Antibody side chains at the surface of a thioredoxin family protein

An aspartate on a loop, lying beside a patch of phenylalanines and aliphatic side chains, is the most distinctive residue of this site. The target is a thioredoxin family protein from Gammaproteobacteria, and the binder is an antibody Fv.

Target sequence: MPMLDQFDFHPRIAALRGTALVMFAGAGCGACRHLRRVLNEVRRLEPAWRIFEVDAQRDQALVNEFEVFHLPTIFLFVDGLFHSQLEAEARPSAIVSTALAAMQQPAREAP

Starting Fv: VH: QVQLVQSGAEVKKPGASVKVSCKAFGYTFTSYDIHWVRQAPGQGLEWVGWILPFVDYTNYAQKFQGRVTMTRDTSISTAYMELSRLRSDDTAVYYCARDRFFRRYFDIWGQGTMVTVSS VL: DIQMTQSPSSVSASVGDRVTIACRASESISNALNWYQQRPGKAPQLLIYAASKLHSGVPSRFSGSGSGTDFTLTINSLQPEDFATYYCQQGRRLPLTFGGGTKLEIK

Backbone model:
Amino acid sequence: MPMLDQFDFHPRIAALRGTALVMFAGAGCGACRHLRRVLNEVRRLEPAWRIFEVDAQRDQALVNEFEVFHLPTIFLFVDGLFHSQLEAEARPSAIVSTALAAMQQPAREAP
Amino acid sequence: QVQLVQSGAEVKKPGASVKVSCKAFGYTFTSYDIHWVRQAPGQGLEWVGWILPFVDYTNYAQKFQGRVTMTRDTSISTAYMELSRLRSDDTAVYYCARDRFFRRYFDIWGQGTMVTVSS
Amino acid sequence: DIQMTQSPSSVSASVGDRVTIACRASESISNALNWYQQRPGKAPQLLIYAASKLHSGVPSRFSGSGSGTDFTLTINSLQPEDFATYYCQQGRRLPLTFGGGTKLEIK
């Protein structure tokens, strides 16, 4: 799963068209390891979606920017805009259906 | 107080270049995008491009590609826009404006810098 | 590029009037539509973001509505300081684009 860091996050996300998911994760996080596997399956289900990971321990500037309090945390971006935090069960179909439903609603205010 | 303060008016001849500065006050410079927007006399607003000061990334509107360069100096919280090979239709007020990443609305604008290109 | 069409290009009104300004996008921009006020000789100022959200310090007589392609700015009970030019701007896709402006004049 491609990584973003605090130096390339902003230009790489801002230039995207379509749907992107960004997972904030850390080392020694069992839920993060499981969600990483789930998101690799989501990539197969939605090959047009861009899915990235941020190392929350290395990239604290991004953690502070997005006010990340829990790991793992997923953010949804659409056409380079912040859309919402994604709260779903860690299952491929749940992630996909929750993201699609969220995109039917107006974007929420970014943190 | 949060503000963007721009350099003073410029008068240039066709073919010259101009470099406009935009200094940020009262906020963390690297936490916001800087966009440049121009307005020809009596006309509307036109987006020129943007820079991400944190990583020195830029994106320009196609019509300015190859003539505009946006830079920054984070040590003095200042963004710059340089426009080369000036023409009379580049005469405009040039604004810098900030955007809090991924929102693309401009909550604070500089006061504007008039650039006049004439023979 | 997303074209933004603003109407009317100018409007004359009196203090106390209600004015409506329209903005249309050439393709859906969801709620990524912002409104700015520009007084003569001044920089634009943000009024409304995300189609309907009032920027901090903006009087409640300003409101925005719409989604998709059709958007409206409404000014209830015009005040003398409201006579200015108004611009819509889409934030959905680069390049960012503005409407042509609506000049609001006295009488």

All structures and effects here are computed, with each verdict resting on a score for the predicted interface and not on an experiment. Residues are numbered sequentially along each chain, without an antibody numbering scheme.

In the starting model, the target aspartate, Asp79, meets arginines from CDR-H3 and CDR-L3. Heavy-chain Phe102 occupies the neighboring hydrophobic patch, CDR-H2 covers the region around target Pro11, and both chains reach the target's C-terminal tail. Each step is compared with the reference, the best design up to that point.

Step 1, heavy-chain R103I in CDR-H3, is inferior by the score. The arginine hydrogen-bonds to the backbone of target Ala110 and Pro111 and rests against Ala110, whereas the isoleucine variant cannot be placed with confidence. A hydrocarbon side chain donates no hydrogen bonds, so a lost hold on the tail is a plausible cause. The starting design remains the reference.

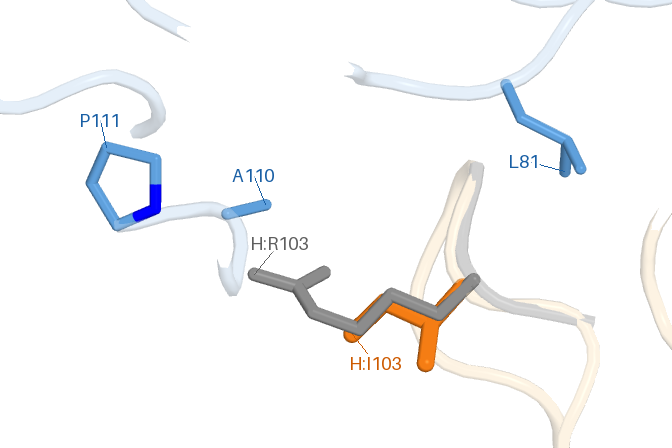
Heavy-chain R103I, with the old side chain in gray, the new one in orange, and target Leu81, Ala110 and Pro111 in blue. Here and below, any dashes link polar atoms that lie close in one sampled model; some don't hold up in repeat predictions, and the text doesn't count them.

Step 2 makes the adjacent substitution, heavy-chain R104Y, and predicted binding is reduced. Arg104 donates hydrogen bonds to the backbone of target Ala14 and Asp79 while lying along Gly80 and Leu81. The variant yields no reliable bound geometry. Tyrosine probably cannot link the target's helix and loop as the flexible arginine does, and Arg104 stays.

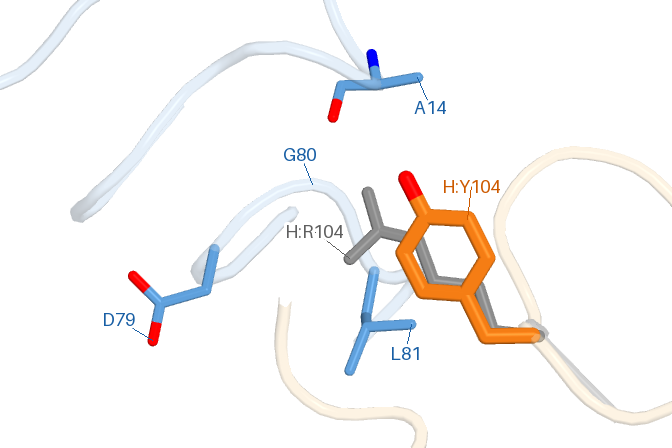
Heavy-chain R104Y laid onto the earlier design's pose, with target Ala14, Asp79, Gly80 and Leu81.

In step 3, heavy-chain Y105R, predicted affinity increases greatly. The tyrosine, also in CDR-H3, only grazes target Glu109, but the arginine forms a salt bridge with it. Heavy-chain Arg103 now pairs with Glu109 too and gives up its packing against target Ala110, while light-chain framework residue Tyr49 loses its hydrogen bond and packing with the glutamate. Positive partners appear to suit this carboxylate better than a neutral hydroxyl does. The variant becomes the reference.

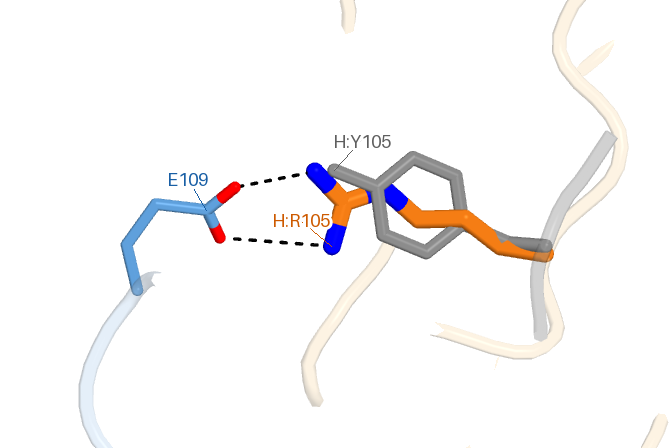
Heavy-chain Y105R beside target Glu109.

Step 4, light-chain R92K in CDR-L3, is strongly disfavored by the calculation. Both arginine and lysine form a salt bridge with target Asp79, and the visible loss lies elsewhere, in a hydrogen bond from light-chain Asn31 to the backbone of target Ala107. These contacts hardly explain so large an effect, although the shorter lysine may shift the light chain as it reaches the aspartate. Arg92 is retained.

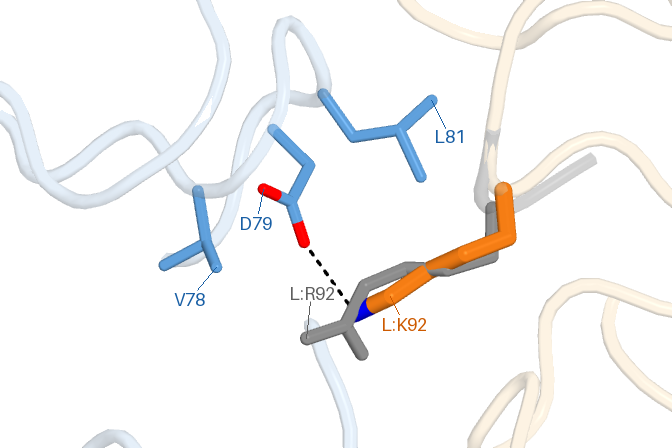
Light-chain R92K with target Val78, Asp79 and Leu81.

For heavy-chain R104S, step 5, the predicted effect is strongly negative. In the reference, Arg104 hydrogen-bonds to the backbone of target Asp79 and leans on Leu81. The serine variant has no dependable placement, but so short a side chain would be unlikely to reach either partner. The substitution is dropped.

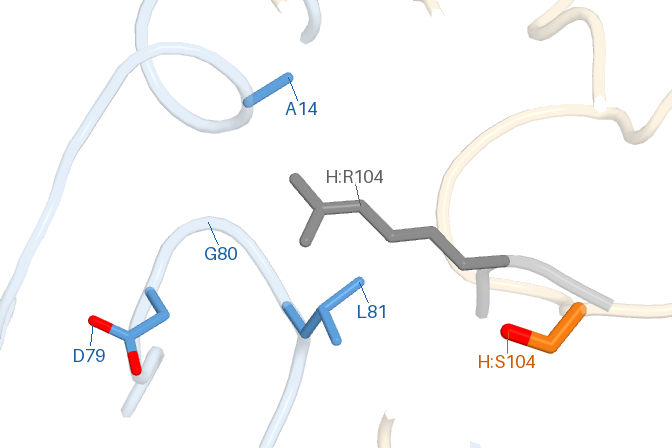
Heavy-chain R104S with target Ala14, Asp79, Gly80 and Leu81.

Step 6 introduces light-chain S30Y in CDR-L1, and predicted affinity decreases sharply. The serine sits at the rim of the interface, just brushing target Gln105, Pro106 and Ala107. With tyrosine the modelled complex becomes uncertain. A lightly contacting position need not have room to spare, and the ring may crowd the target's tail. Serine is kept.

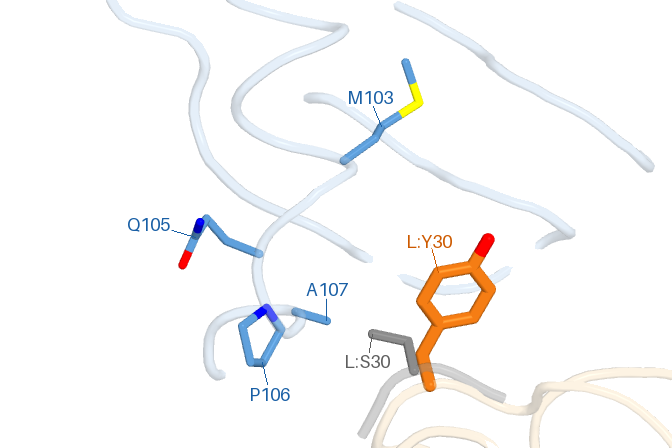
Light-chain S30Y near target Met103, Gln105, Pro106 and Ala107.

Light-chain R93N, step 7, is far inferior by the score. This CDR-L3 arginine makes a salt bridge with target Asp79 and also lies against target Arg17, a like charge. Asparagine would remove the repulsion and the salt bridge together, and the variant gives no trustworthy pose. The attraction seems to outweigh the cost of the positive neighbor, and Arg93 remains.

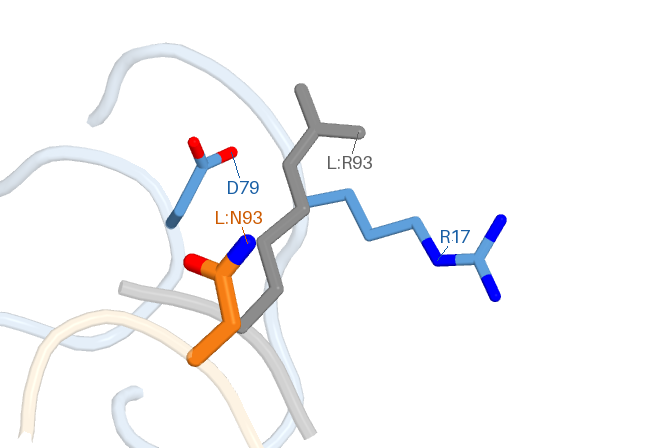
Light-chain R93N with target Arg17 and Asp79.

With light-chain A32V in step 8, predicted binding is essentially unchanged. The CDR-L1 alanine scarcely reaches target Leu81, while the larger valine packs against it. The added hydrophobic contact brings no evident benefit, which illustrates that a closer fit at one residue need not improve the whole interface. The reference keeps alanine.

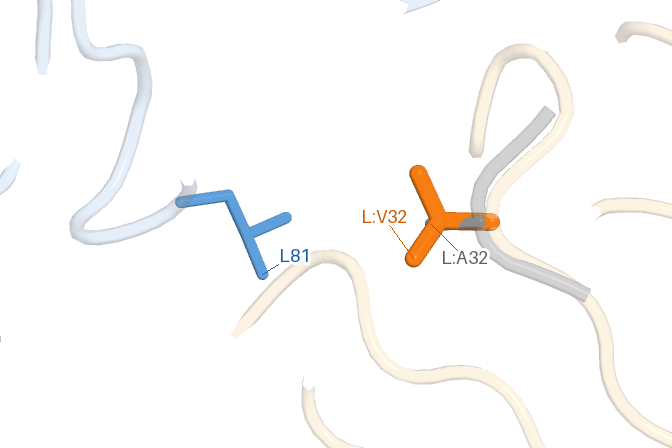
Light-chain A32V beside target Leu81.

Step 9, heavy-chain V55P in CDR-H2, is favored by the calculation. Valine rests on target Phe7 and Pro11, whereas proline makes no consistent target contact in this comparison. Elsewhere, light-chain Arg93 gains packing against target Asp79. The local contacts do not explain the gain; proline restricts backbone rotation and may steady a useful loop shape. Pro55 is carried forward alongside heavy-chain Arg105.

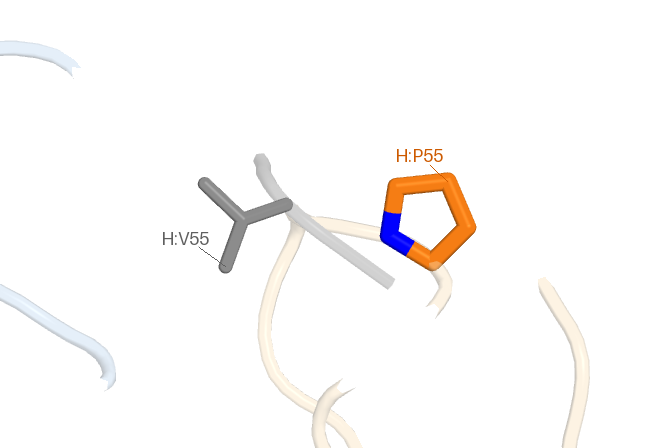
Heavy-chain V55P, with the old binder laid onto the new pose and no target residue near enough to be drawn.

In step 10, light-chain S30V, the predicted effect is negative. Serine now skims target Pro106, and valine makes only glancing contact with Gln105 and Pro106, so the contacts offer no clear cause. Taken with the larger penalty for tyrosine, the result suggests that this rim position prefers a small, polar side chain. Ser30 stays.

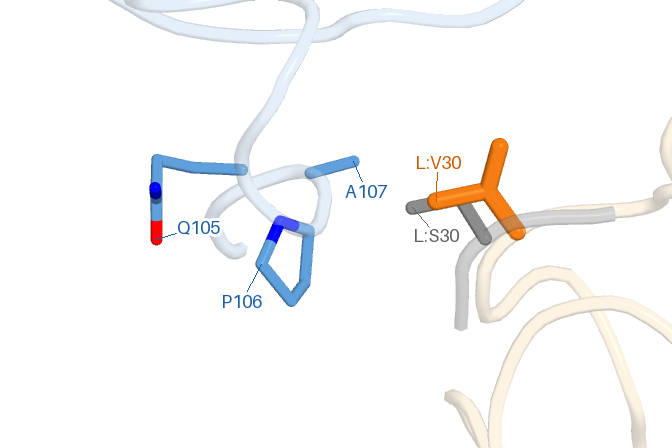
Light-chain S30V near target Gln105, Pro106 and Ala107.

Step 11 repeats light-chain R92K on the reference containing heavy-chain Pro55, and predicted binding is again greatly reduced. Arginine pairs with target Asp79 as before, but this time the lysine variant cannot be positioned reliably. On both backgrounds, positive charge alone appears insufficient, perhaps because the reach and flat shape of the guanidinium group matter. The reference stands.

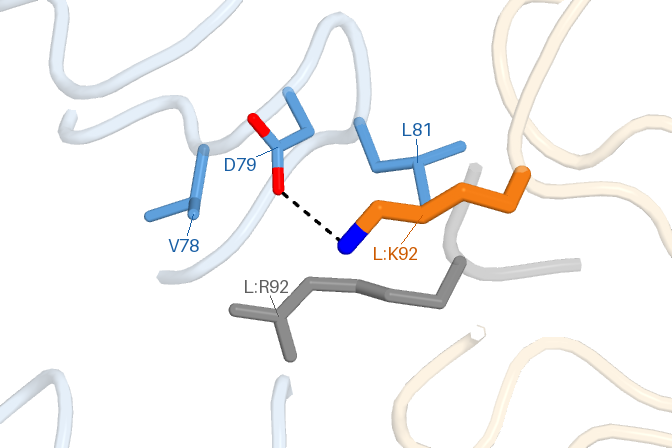
Light-chain R92K beside target Val78, Asp79 and Leu81.

Heavy-chain R104K, step 12, is heavily disfavored by the calculation. The arginine hydrogen-bonds to the backbone of target Ala14 and Asp79 and touches Leu81, while the arrangement with lysine is unresolved. Tyrosine, serine and lysine all lack the broad guanidinium group that can donate to separate carbonyl oxygens at once, a likely common reason for their results. Arg104 is retained.

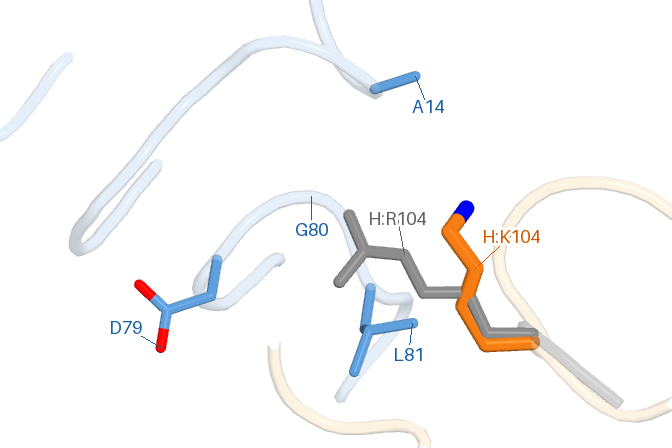
Heavy-chain R104K with target Ala14, Asp79, Gly80 and Leu81.

Step 13 brings heavy-chain L52I to CDR-H2, and predicted binding is improved. In the reference, leucine contacts only target Pro11; isoleucine packs against both His10 and Pro11. The side chains are isomers, so the gain probably comes from shape, with a branch nearer the backbone fitting this face of the helix more snugly. The variant is the new reference.

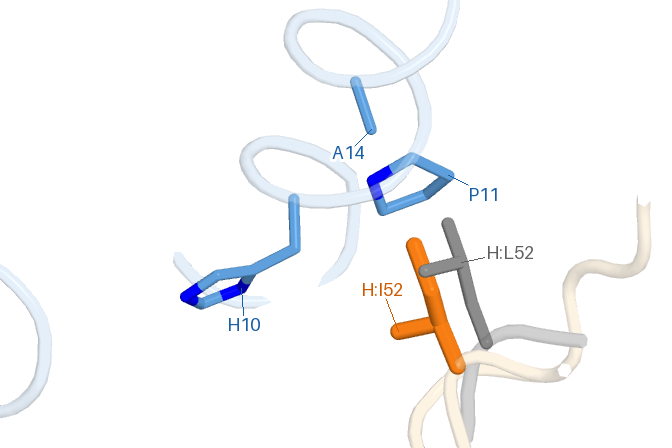
Heavy-chain L52I with target His10, Pro11 and Ala14.

With heavy-chain Y57M in step 14, predicted affinity decreases. The CDR-H2 tyrosine lies against target Pro11, and methionine keeps that contact while also reaching Ala15. Aromatic rings often pair well with proline, and a flexible chain may be a poorer partner even when it touches more of the surface. Tyr57 is kept.

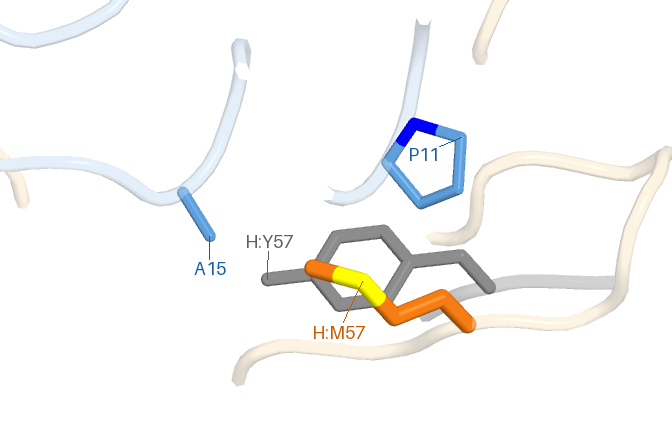
Heavy-chain Y57M with target Pro11 and Ala15.

Step 15, heavy-chain F102Y in CDR-H3, is inferior by the score. Phenylalanine nestles among target Phe9, His10, Ile13, Ala14, Phe66, Phe77, Leu81 and Phe82, and its backbone hydrogen-bonds to that of Phe82. Tyrosine preserves most of this and adds a hydrogen bond to His10, but loses contact with Ala14, and light-chain Arg93 no longer packs against target Asp79. The new bond may not repay the cost of burying a hydroxyl in a largely nonpolar pocket. Phenylalanine remains.

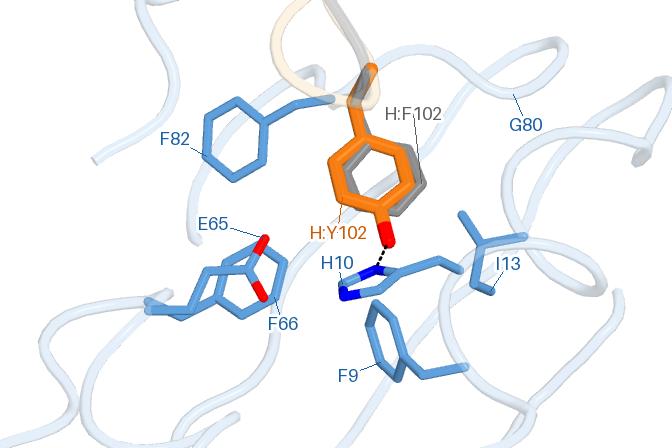
Heavy-chain F102Y among target Phe9, His10, Ile13, Glu65, Phe66, Gly80 and Phe82.

For step 16, heavy-chain R105E, the predicted effect is strongly negative. The salt bridge to target Glu109 disappears, and the new glutamate finds no stable partner on the target. Light-chain Tyr49 regains its hydrogen bond and packing with Glu109, while heavy-chain Arg103 loses its hydrogen bond to the backbone of target Pro111. Arginine thus outranks both a neutral and an acidic residue here, consistent with charge complementarity. The substitution is not kept.

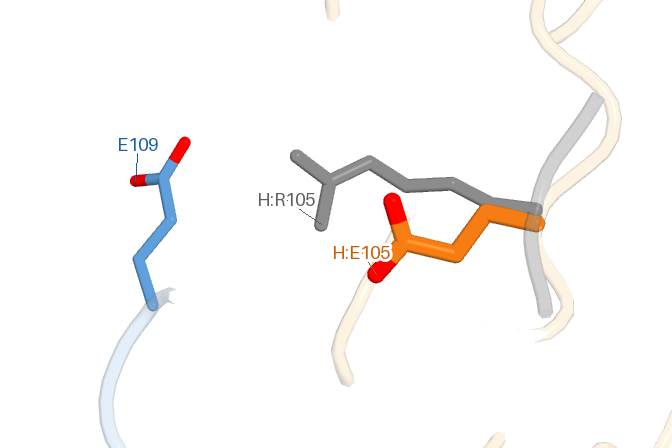
Heavy-chain R105E beside target Glu109.

The best design overall is the reference from step 13, which carries heavy-chain L52I/V55P/Y105R and the starting light chain. It is far superior to the start by the score, and its interface is predicted with confidence. In this final model, heavy-chain Pro55 does rest against target Phe7 and Pro11, although those contacts are not steady in step 9.

Final Fv: VH: QVQLVQSGAEVKKPGASVKVSCKAFGYTFTSYDIHWVRQAPGQGLEWVGWIIPFPDYTNYAQKFQGRVTMTRDTSISTAYMELSRLRSDDTAVYYCARDRFFRRRFDIWGQGTMVTVSS VL: DIQMTQSPSSVSASVGDRVTIACRASESISNALNWYQQRPGKAPQLLIYAASKLHSGVPSRFSGSGSGTDFTLTINSLQPEDFATYYCQQGRRLPLTFGGGTKLEIK

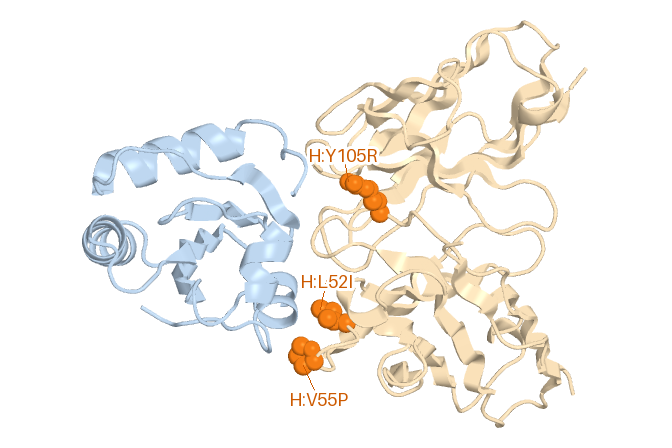
The whole final complex, with the target in pale blue, the binder in pale orange, and the side chains that differ from the start as orange spheres.

The predictions favor a binder with a nonpolar center flanked by arginines. Heavy-chain Phe102 fills the hydrophobic pocket, and heavy-chain Arg104 links the backbone of target Ala14 and Asp79. Light-chain Arg92 and Arg93 pair with the Asp79 side chain, while heavy-chain Arg103 and Arg105 engage target Glu109 in the tail. Around target His10 and Pro11, the preferred heavy-chain residues are a branched Ile52, a rigid Pro55 and an aromatic Tyr57. Heavy-chain Trp50, Phe54 and Phe101 add packing, though no substitution tests them.

The calculation disfavors replacing the interface arginines, even with lysine at heavy-chain 104 or light-chain 92. It also argues against an acid facing target Glu109, a hydroxyl on heavy-chain Phe102, methionine in place of heavy-chain Tyr57, and added bulk at light-chain Ser30.